# Tuning a nanobody against an MgtE intracellular domain protein

How can one binder satisfy acidic side chains, histidines and exposed hydrophobic groups at once? This largely helical site mixes all three. It belongs to a magnesium transporter MgtE intracellular domain-containing protein from Candidatus Woesebacteria. All structures and outcomes here come from a structural model, so they are plausible but untested.

Target sequence: MSKLFYDHLITLDNLEREISKITETPEEKEEIWQIIDEMVHHRVLGCILDRLPKEHHHQFLSLFYECPYDEKILQFIEELVEDDIEDLIKKETKVFSQEILQEIFRKG

Starting nanobody: QVQLQESGGGLVQAGGSLRLSCAASGSSFIFYDMGWYRQAPGKQRELVAHSLLEEYVFYADSVKGRFTISRDNAKNTVYLQMNSLKPEDTAVYYCNAYRINASGESQQYWGQGTQVTVSS

Predicted complex (target, then binder):
Amino acid sequence: MSKLFYDHLITLDNLEREISKITETPEEKEEIWQIIDEMVHHRVLGCILDRLPKEHHHQFLSLFYECPYDEKILQFIEELVEDDIEDLIKKETKVFSQEILQEIFRKG
Amino acid sequence: QVQLQESGGGLVQAGGSLRLSCAASGSSFIFYDMGWYRQAPGKQRELVAHSLLEEYVFYADSVKGRFTISRDNAKNTVYLQMNSLKPEDTAVYYCNAYRINASGESQQYWGQGTQVTVSS
Repeated sequence: MSKLFYDHLITLDNLEREISKITETPEEKEEIWQIIDEMVHHRVLGCILDRLPKEHHHQFLSLFYECPYDEKILQFIEELVEDDIEDLIKKETKVFSQEILQEIFRKG
Repeated sequence: QVQLQESGGGLVQAGGSLRLSCAASGSSFIFYDMGWYRQAPGKQRELVAHSLLEEYVFYADSVKGRFTISRDNAKNTVYLQMNSLKPEDTAVYYCNAYRINASGESQQYWGQGTQVTVSS
């Protein structure tokens, strides 16, 4: 079951492997992933809100918070945003993932 | 897990003001997207105002310019300042907190609601 409307657009498997290498307990891993998932959430919503006309922001947020996994959310966005929003979400989350990986390697 | 407790509802005359408060207990308040919803009798619950990060604050058209959402992270509290109240603002107002858990699942928490009644 999809947990969020954008889950199929993101891949964090490489980041999961690297985080598993640097965490000692399941509790540490869970805390890090909670932060990562929240950051991804805000990055994706920000990406959408930056491109969605402002008069549609309230309706988008209403749809999202009522049913975050609903496929209709993406359909709504795609009808109103001229850019390829799916590609933009993929790119934004890839950049985010690379930023976190660089931080992991820096601290080592 | 967060528990939400609303306060500040009541009876007020049209044109008046109220400030609703929603105190959150639990950890990690700063990670929650906070919002206010309302439900009038016989109507669906509707989003009134929402705070997503500091730069993304949103209002229903029916309250824009009259209502202001704000949050105080030091007190783990979100507010809804309601000015120029109208009888059509009469509803039960609910505080909502949203976050994604460590498994990537959406979690929502609701207060029990506070009644706002605006008399003409």

Numbering is sequential along each chain. Swaps are always in the binder, and each step is compared with the working design, the best so far.

## Step 1: Y98V/R99T

Q: What does Y98V/R99T do in CDR3?

A: Predicted binding is greatly reduced. Y98 originally packs against target H41, F64, Y65 and P68, while R99 forms a salt bridge with target E38. The variant cannot be placed reliably, and losing either the ring or the charge could be responsible.

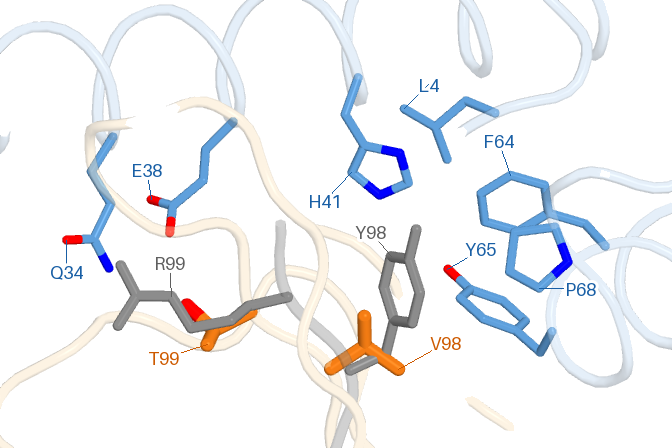
Y98V/R99T overlaid on the earlier pose near target E38, H41, F64 and Y65, with old side chains gray, new ones orange and target residues blue. Only one of the repeated predictions is pictured each time, with dashes for its possible hydrogen bonds; the description keeps to bonds found in a majority of the models.

## Step 2: D33L/A102Q

Q: How does D33L in CDR1 fare with A102Q in CDR3?

A: The pair reduces predicted binding. D33 hydrogen-bonds to target H41, H42 and Y65, whereas leucine, lacking polar side-chain atoms, only rests against Y65. The pose shifts, and position 102 trades target E30 and Q34 for D37.

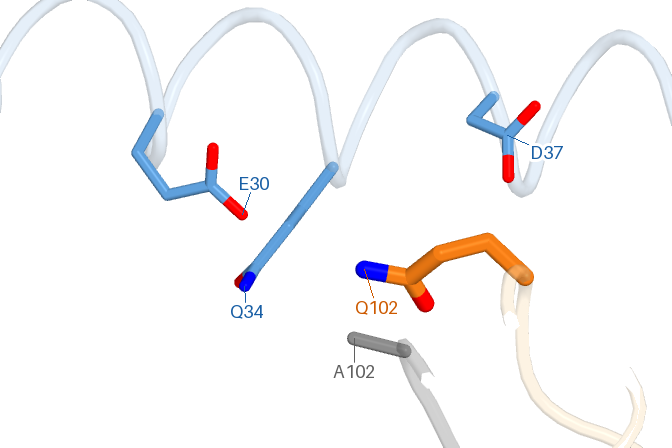
A102Q near target E30, Q34 and D37, with the old binder overlaid on the new pose.

## Step 3: I30S/I100V

Q: What about I30S in CDR1 with I100V in CDR3?

A: Predicted binding is improved, and both swaps enter the working design. Neither residue at 30 makes steady contact. V100 keeps isoleucine's packing against target L4 and H41 and adds D37 and E38, so the shorter side chain may seat the loop better.

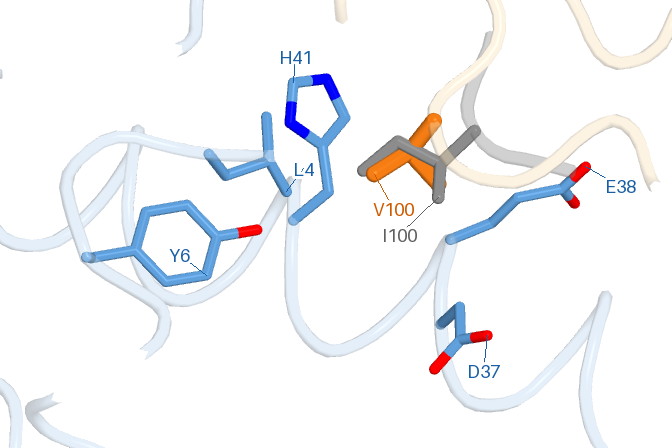
I100V among target L4, D37, E38 and H41.

## Step 4: L52P/A102V

Q: What follows from L52P in CDR2 and A102V in CDR3?

A: Predicted binding is reduced. Both positions previously just graze the target. P52 makes a backbone hydrogen bond to target H42, and V102 packs against target L4, D37 and V40. However, the pose shifts, costing binder R99 its salt bridge and Y98 part of its packing, which may outweigh those gains.

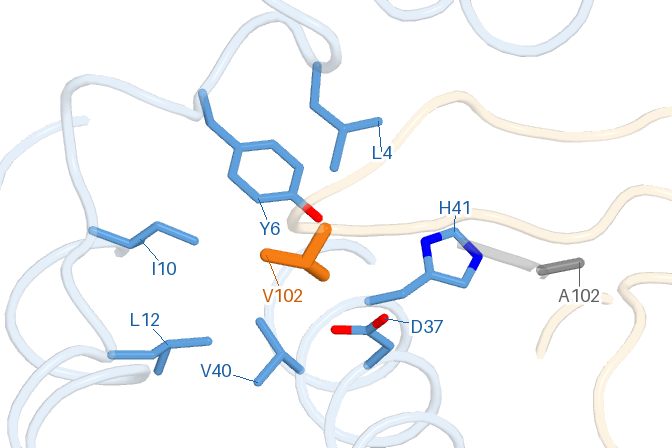
A102V near target L4, D37 and V40, with the old binder overlaid on the new pose.

## Step 5: Y56D/Q107W

Q: How does Y56D in CDR2 combine with Q107W in CDR3?

A: Predicted binding is sharply reduced, and no dependable pose emerges. Y56 packs against target L49 and hydrogen-bonds to target D50, which aspartate would probably repel. Q107 has no steady contact, though tryptophan's bulk could also interfere.

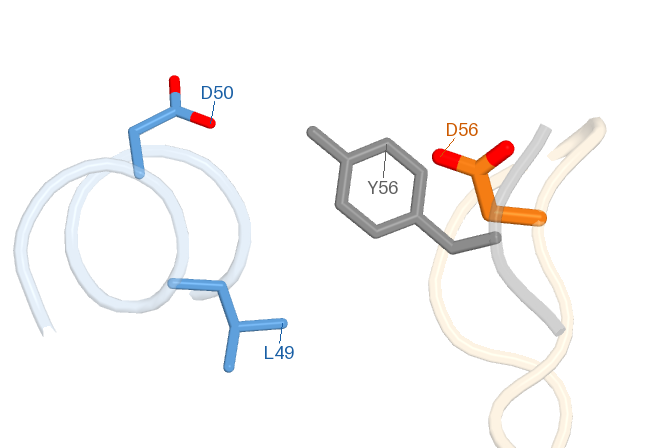
Y56D beside target L49 and D50.

## Step 6: L52A/S103G

Q: What happens with L52A in CDR2 and S103G in CDR3?

A: Predicted binding is essentially unchanged, and neither swap is kept. Alanine, like leucine, only brushes target H42, L45 and Y65. Position 103 exchanges a hydrogen bond to target E30 for a backbone bond to target D37, possibly an even trade.

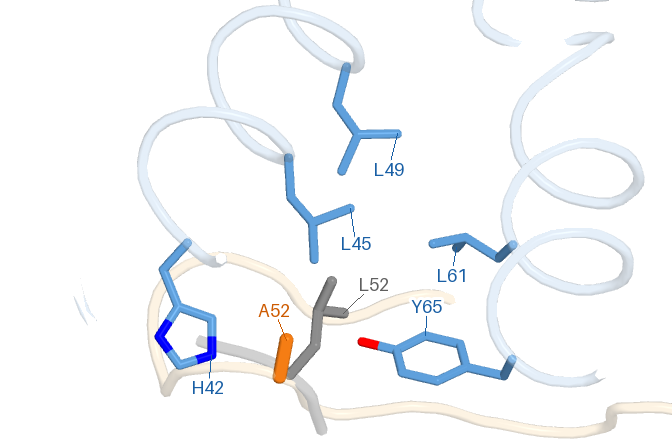
L52A near target H42, L45 and Y65.

## Step 7: F58E/N101T

Q: What comes of F58E in CDR2 with N101T in CDR3?

A: These swaps reduce predicted binding. F58 lies against target H57, H58 and L61, but glutamate keeps only H58, suggesting that this patch prefers a nonpolar partner. Position 101 stays peripheral. The pose shifts, and binder D33 loses both histidine bonds.

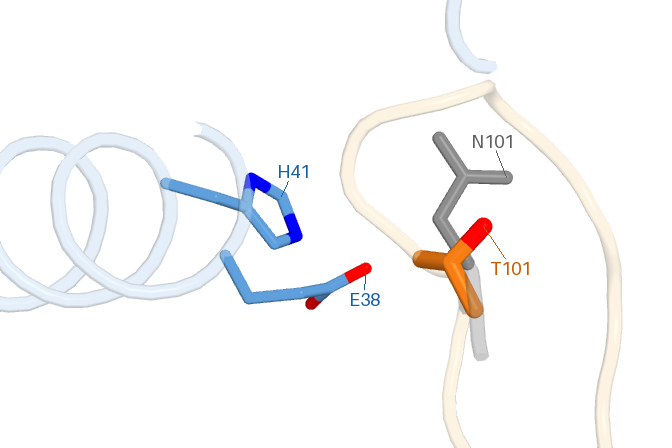
N101T near target E38 and H41, with the old binder overlaid on the new pose.

## Step 8: Y98F/S103G

Q: How does CDR3 respond to Y98F/S103G?

A: Predicted binding is improved, and both swaps are carried forward. F98 retains tyrosine's packing against target H41, F64, Y65 and P68, so the hydroxyl seems dispensable. G103 gives up the bond to target E30 for backbone bonds to target K3 and D37, perhaps helped by glycine's flexibility. Neither swap is tested alone.

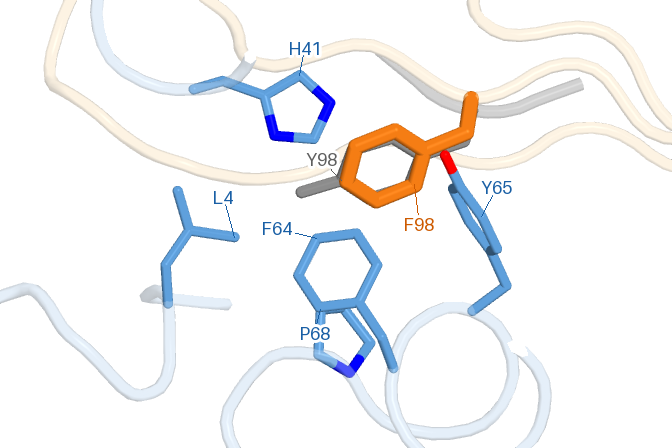
Y98F among target H41, F64, Y65 and P68.

## Step 9: D33S/S106N

Q: What is the effect of D33S in CDR1 plus S106N in CDR3?

A: Predicted binding is heavily reduced. Serine, shorter and uncharged, loses aspartate's hydrogen bonds to target H41, H42 and Y65. N106 bonds to the backbone of target K3, but drops S106's backbone pairing with target S2 and its packing against P68.

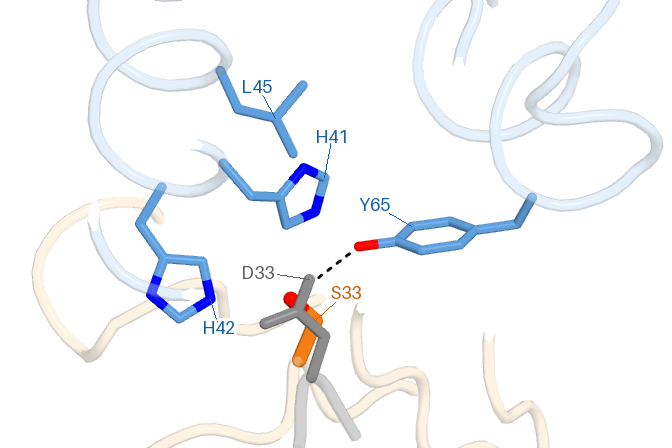
D33S near target H41, H42 and Y65.

## Step 10: F98I/S106G

Q: What does F98I/S106G do in CDR3?

A: It greatly reduces predicted binding. Of the ring's target partners, isoleucine keeps only Y65, and G106 makes no steady contact. The pose shifts and binder D33 loses its histidine bonds, suggesting that these neighboring anchors depend on each other.

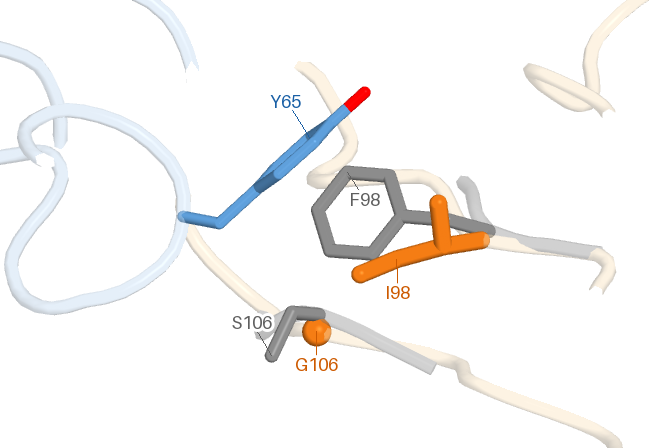
F98I/S106G with target Y65, the old binder overlaid on the new pose.

## Step 11: F58V/S106T

Q: How does F58V in CDR2 fare with S106T in CDR3?

A: Predicted binding is improved, and this becomes the working design. Valine still covers target H57, H58 and L61, so a ring seems unnecessary here. T106 loses the backbone pairing with target S2 but packs against L4 as well as P68, plausibly through its extra methyl. Binder A60 also reaches target H58.

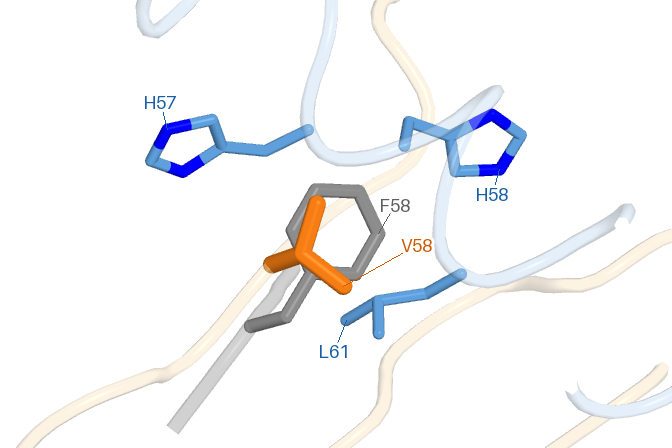
F58V against target H57, H58 and L61.

## Step 12: S30I/D33N

Q: What happens in CDR1 with S30I/D33N?

A: Predicted binding is greatly reduced. Position 30 regains its starting residue and goes from grazing target E38 to no steady contact. Asparagine resembles aspartate in shape, yet loses the bonds to target H41, H42 and Y65, hinting that the charged carboxylate matters.

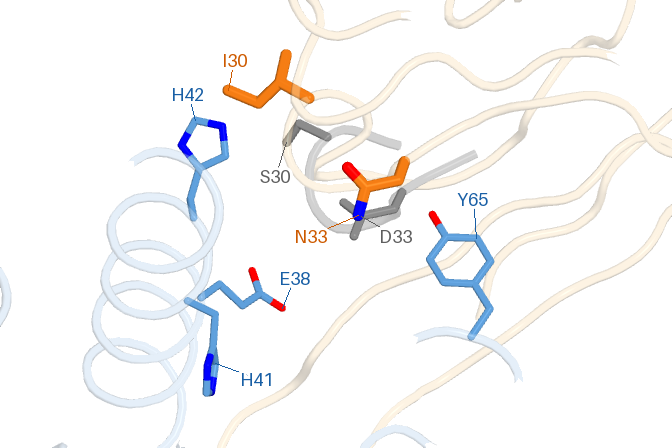
S30I/D33N with target E38, H41, H42 and Y65.

## Step 13: D33N/G103S

Q: And if D33N is paired with G103S in CDR3?

A: Predicted binding is much reduced. In a shifted pose, N33 lacks aspartate's bonds and merely grazes target L61, while S103 loses glycine's backbone bond to target D37. Earlier working designs tolerate S103, making D33N the likelier cause.

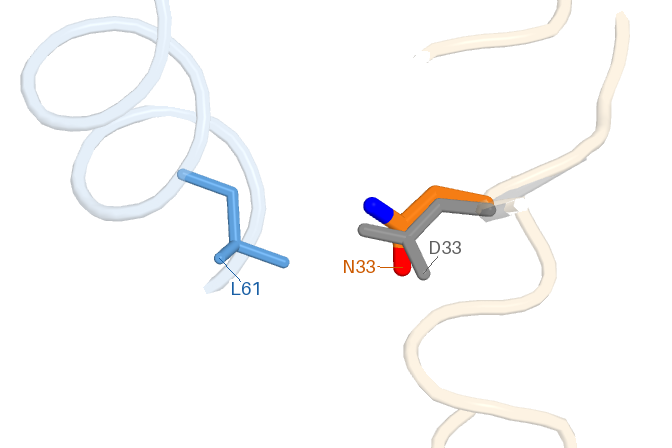
D33N near target L61, with the old binder overlaid on the new pose.

## Step 14: E105Q/T106I

Q: What does E105Q/T106I do in CDR3?

A: Predicted binding is reduced. E105 rests against target K3, whereas neutral glutamine only brushes target M1, perhaps because the attraction to lysine is gone. I106 keeps threonine's contacts with target L4 and P68, so contacts reveal no penalty there.

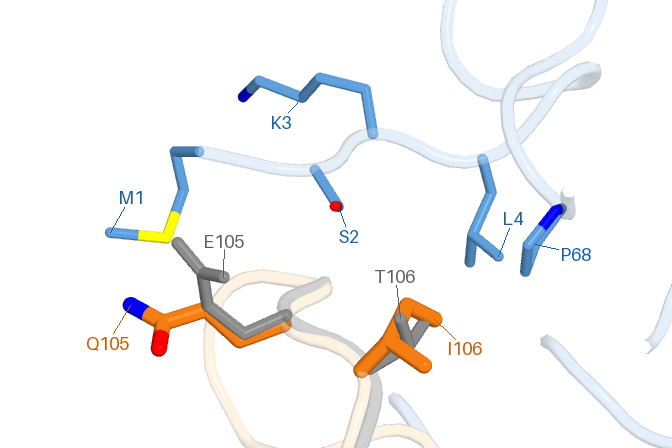
E105Q/T106I beside target M1, K3, L4 and P68.

## Step 15: S30N/F98R

Q: What comes of S30N in CDR1 with F98R in CDR3?

A: The pair sharply reduces predicted binding. Position 30 remains marginal. Flexible, charged arginine seems a poor match for the ring's site, keeping target Y65 but losing H41, F64 and P68. The pose shifts, and binder D33 loses its histidine bonds.

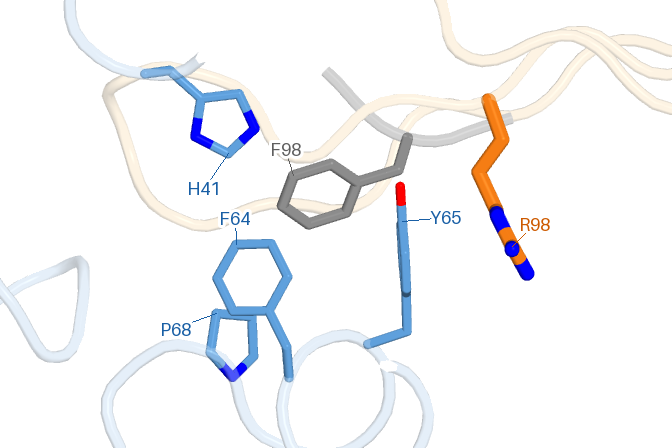
F98R near target H41, F64, Y65 and P68.

## Step 16: L52S/F98L

Q: How does L52S in CDR2 combine with F98L in CDR3?

A: Predicted binding is greatly reduced. Position 52 trades packing against target H42 and L45 for hydrogen bonds to H42 and Y65. L98 keeps only target Y65, suggesting that hydrophobicity cannot replace a flat ring.

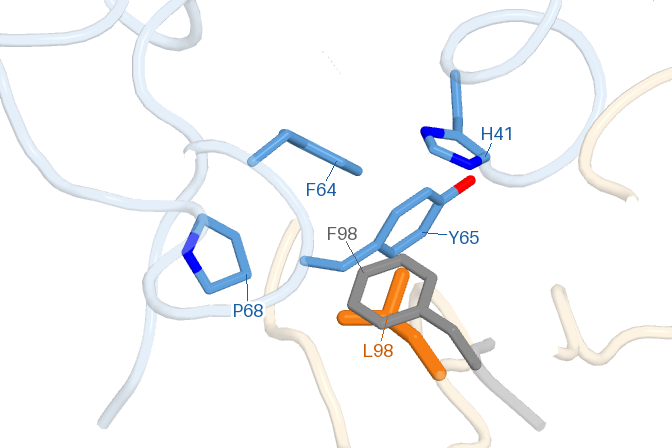
F98L near target H41, F64, Y65 and P68.

## Step 17: F98L/T106I

Q: What about F98L/T106I, both in CDR3?

A: Predicted binding is heavily reduced. I106 adds target F64 to its contacts, but L98 again keeps only target Y65, and binder D33 loses hold of that tyrosine. T106I accompanies a smaller drop in step 14, pointing toward the missing ring.

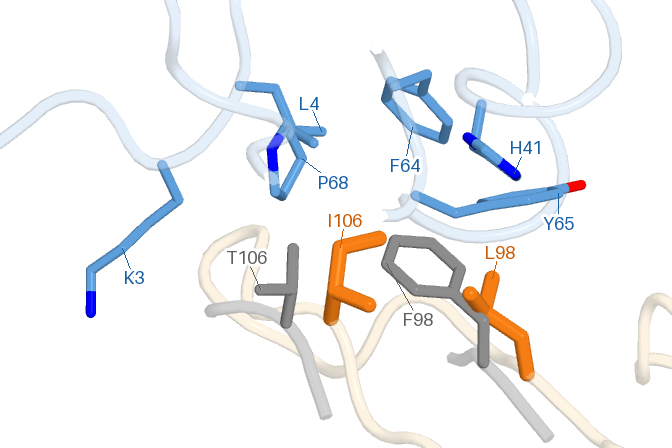
F98L/T106I with target L4, H41, F64, Y65 and P68.

## What this target wants

The best design comes from step 11 and carries I30S/F58V/Y98F/I100V/S103G/S106T. Its predicted binding is greatly improved over the start, with a confidently modelled interface.

Final nanobody: QVQLQESGGGLVQAGGSLRLSCAASGSSFSFYDMGWYRQAPGKQRELVAHSLLEEYVVYADSVKGRFTISRDNAKNTVYLQMNSLKPEDTAVYYCNAFRVNAGGETQQYWGQGTQVTVSS

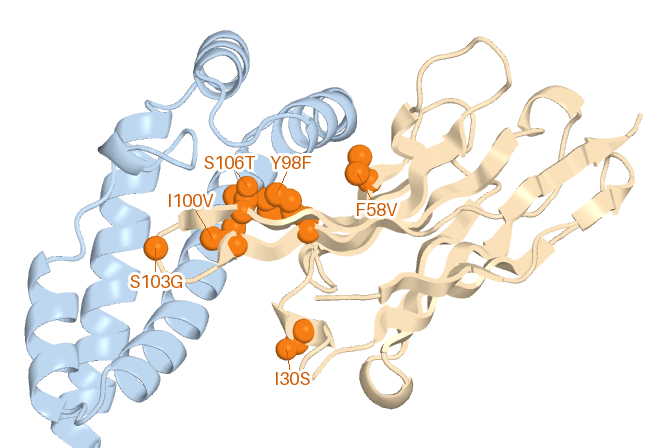
The final complex, with the target pale blue, the binder pale orange and side chains that differ from the start as orange spheres.

Although swaps are only tested in pairs, the predictions consistently favor two binder anchors: aspartate at 33, bonding to target H41, H42 and Y65, and an aromatic ring at 98, against target H41, F64, Y65 and P68.

More tentatively, they favor binder Y56 beside target L49 and D50, a nonpolar residue at 58 against target H57, H58 and L61, and E105 near target K3. Compact V100, G103 and T106 appear to suit the surface around target L4, D37 and P68.

The predictions argue against neutral residues at binder position 33, nonaromatic ones at 98, acids at 56 or 58, and larger side chains at 102 that accompany a shifted pose.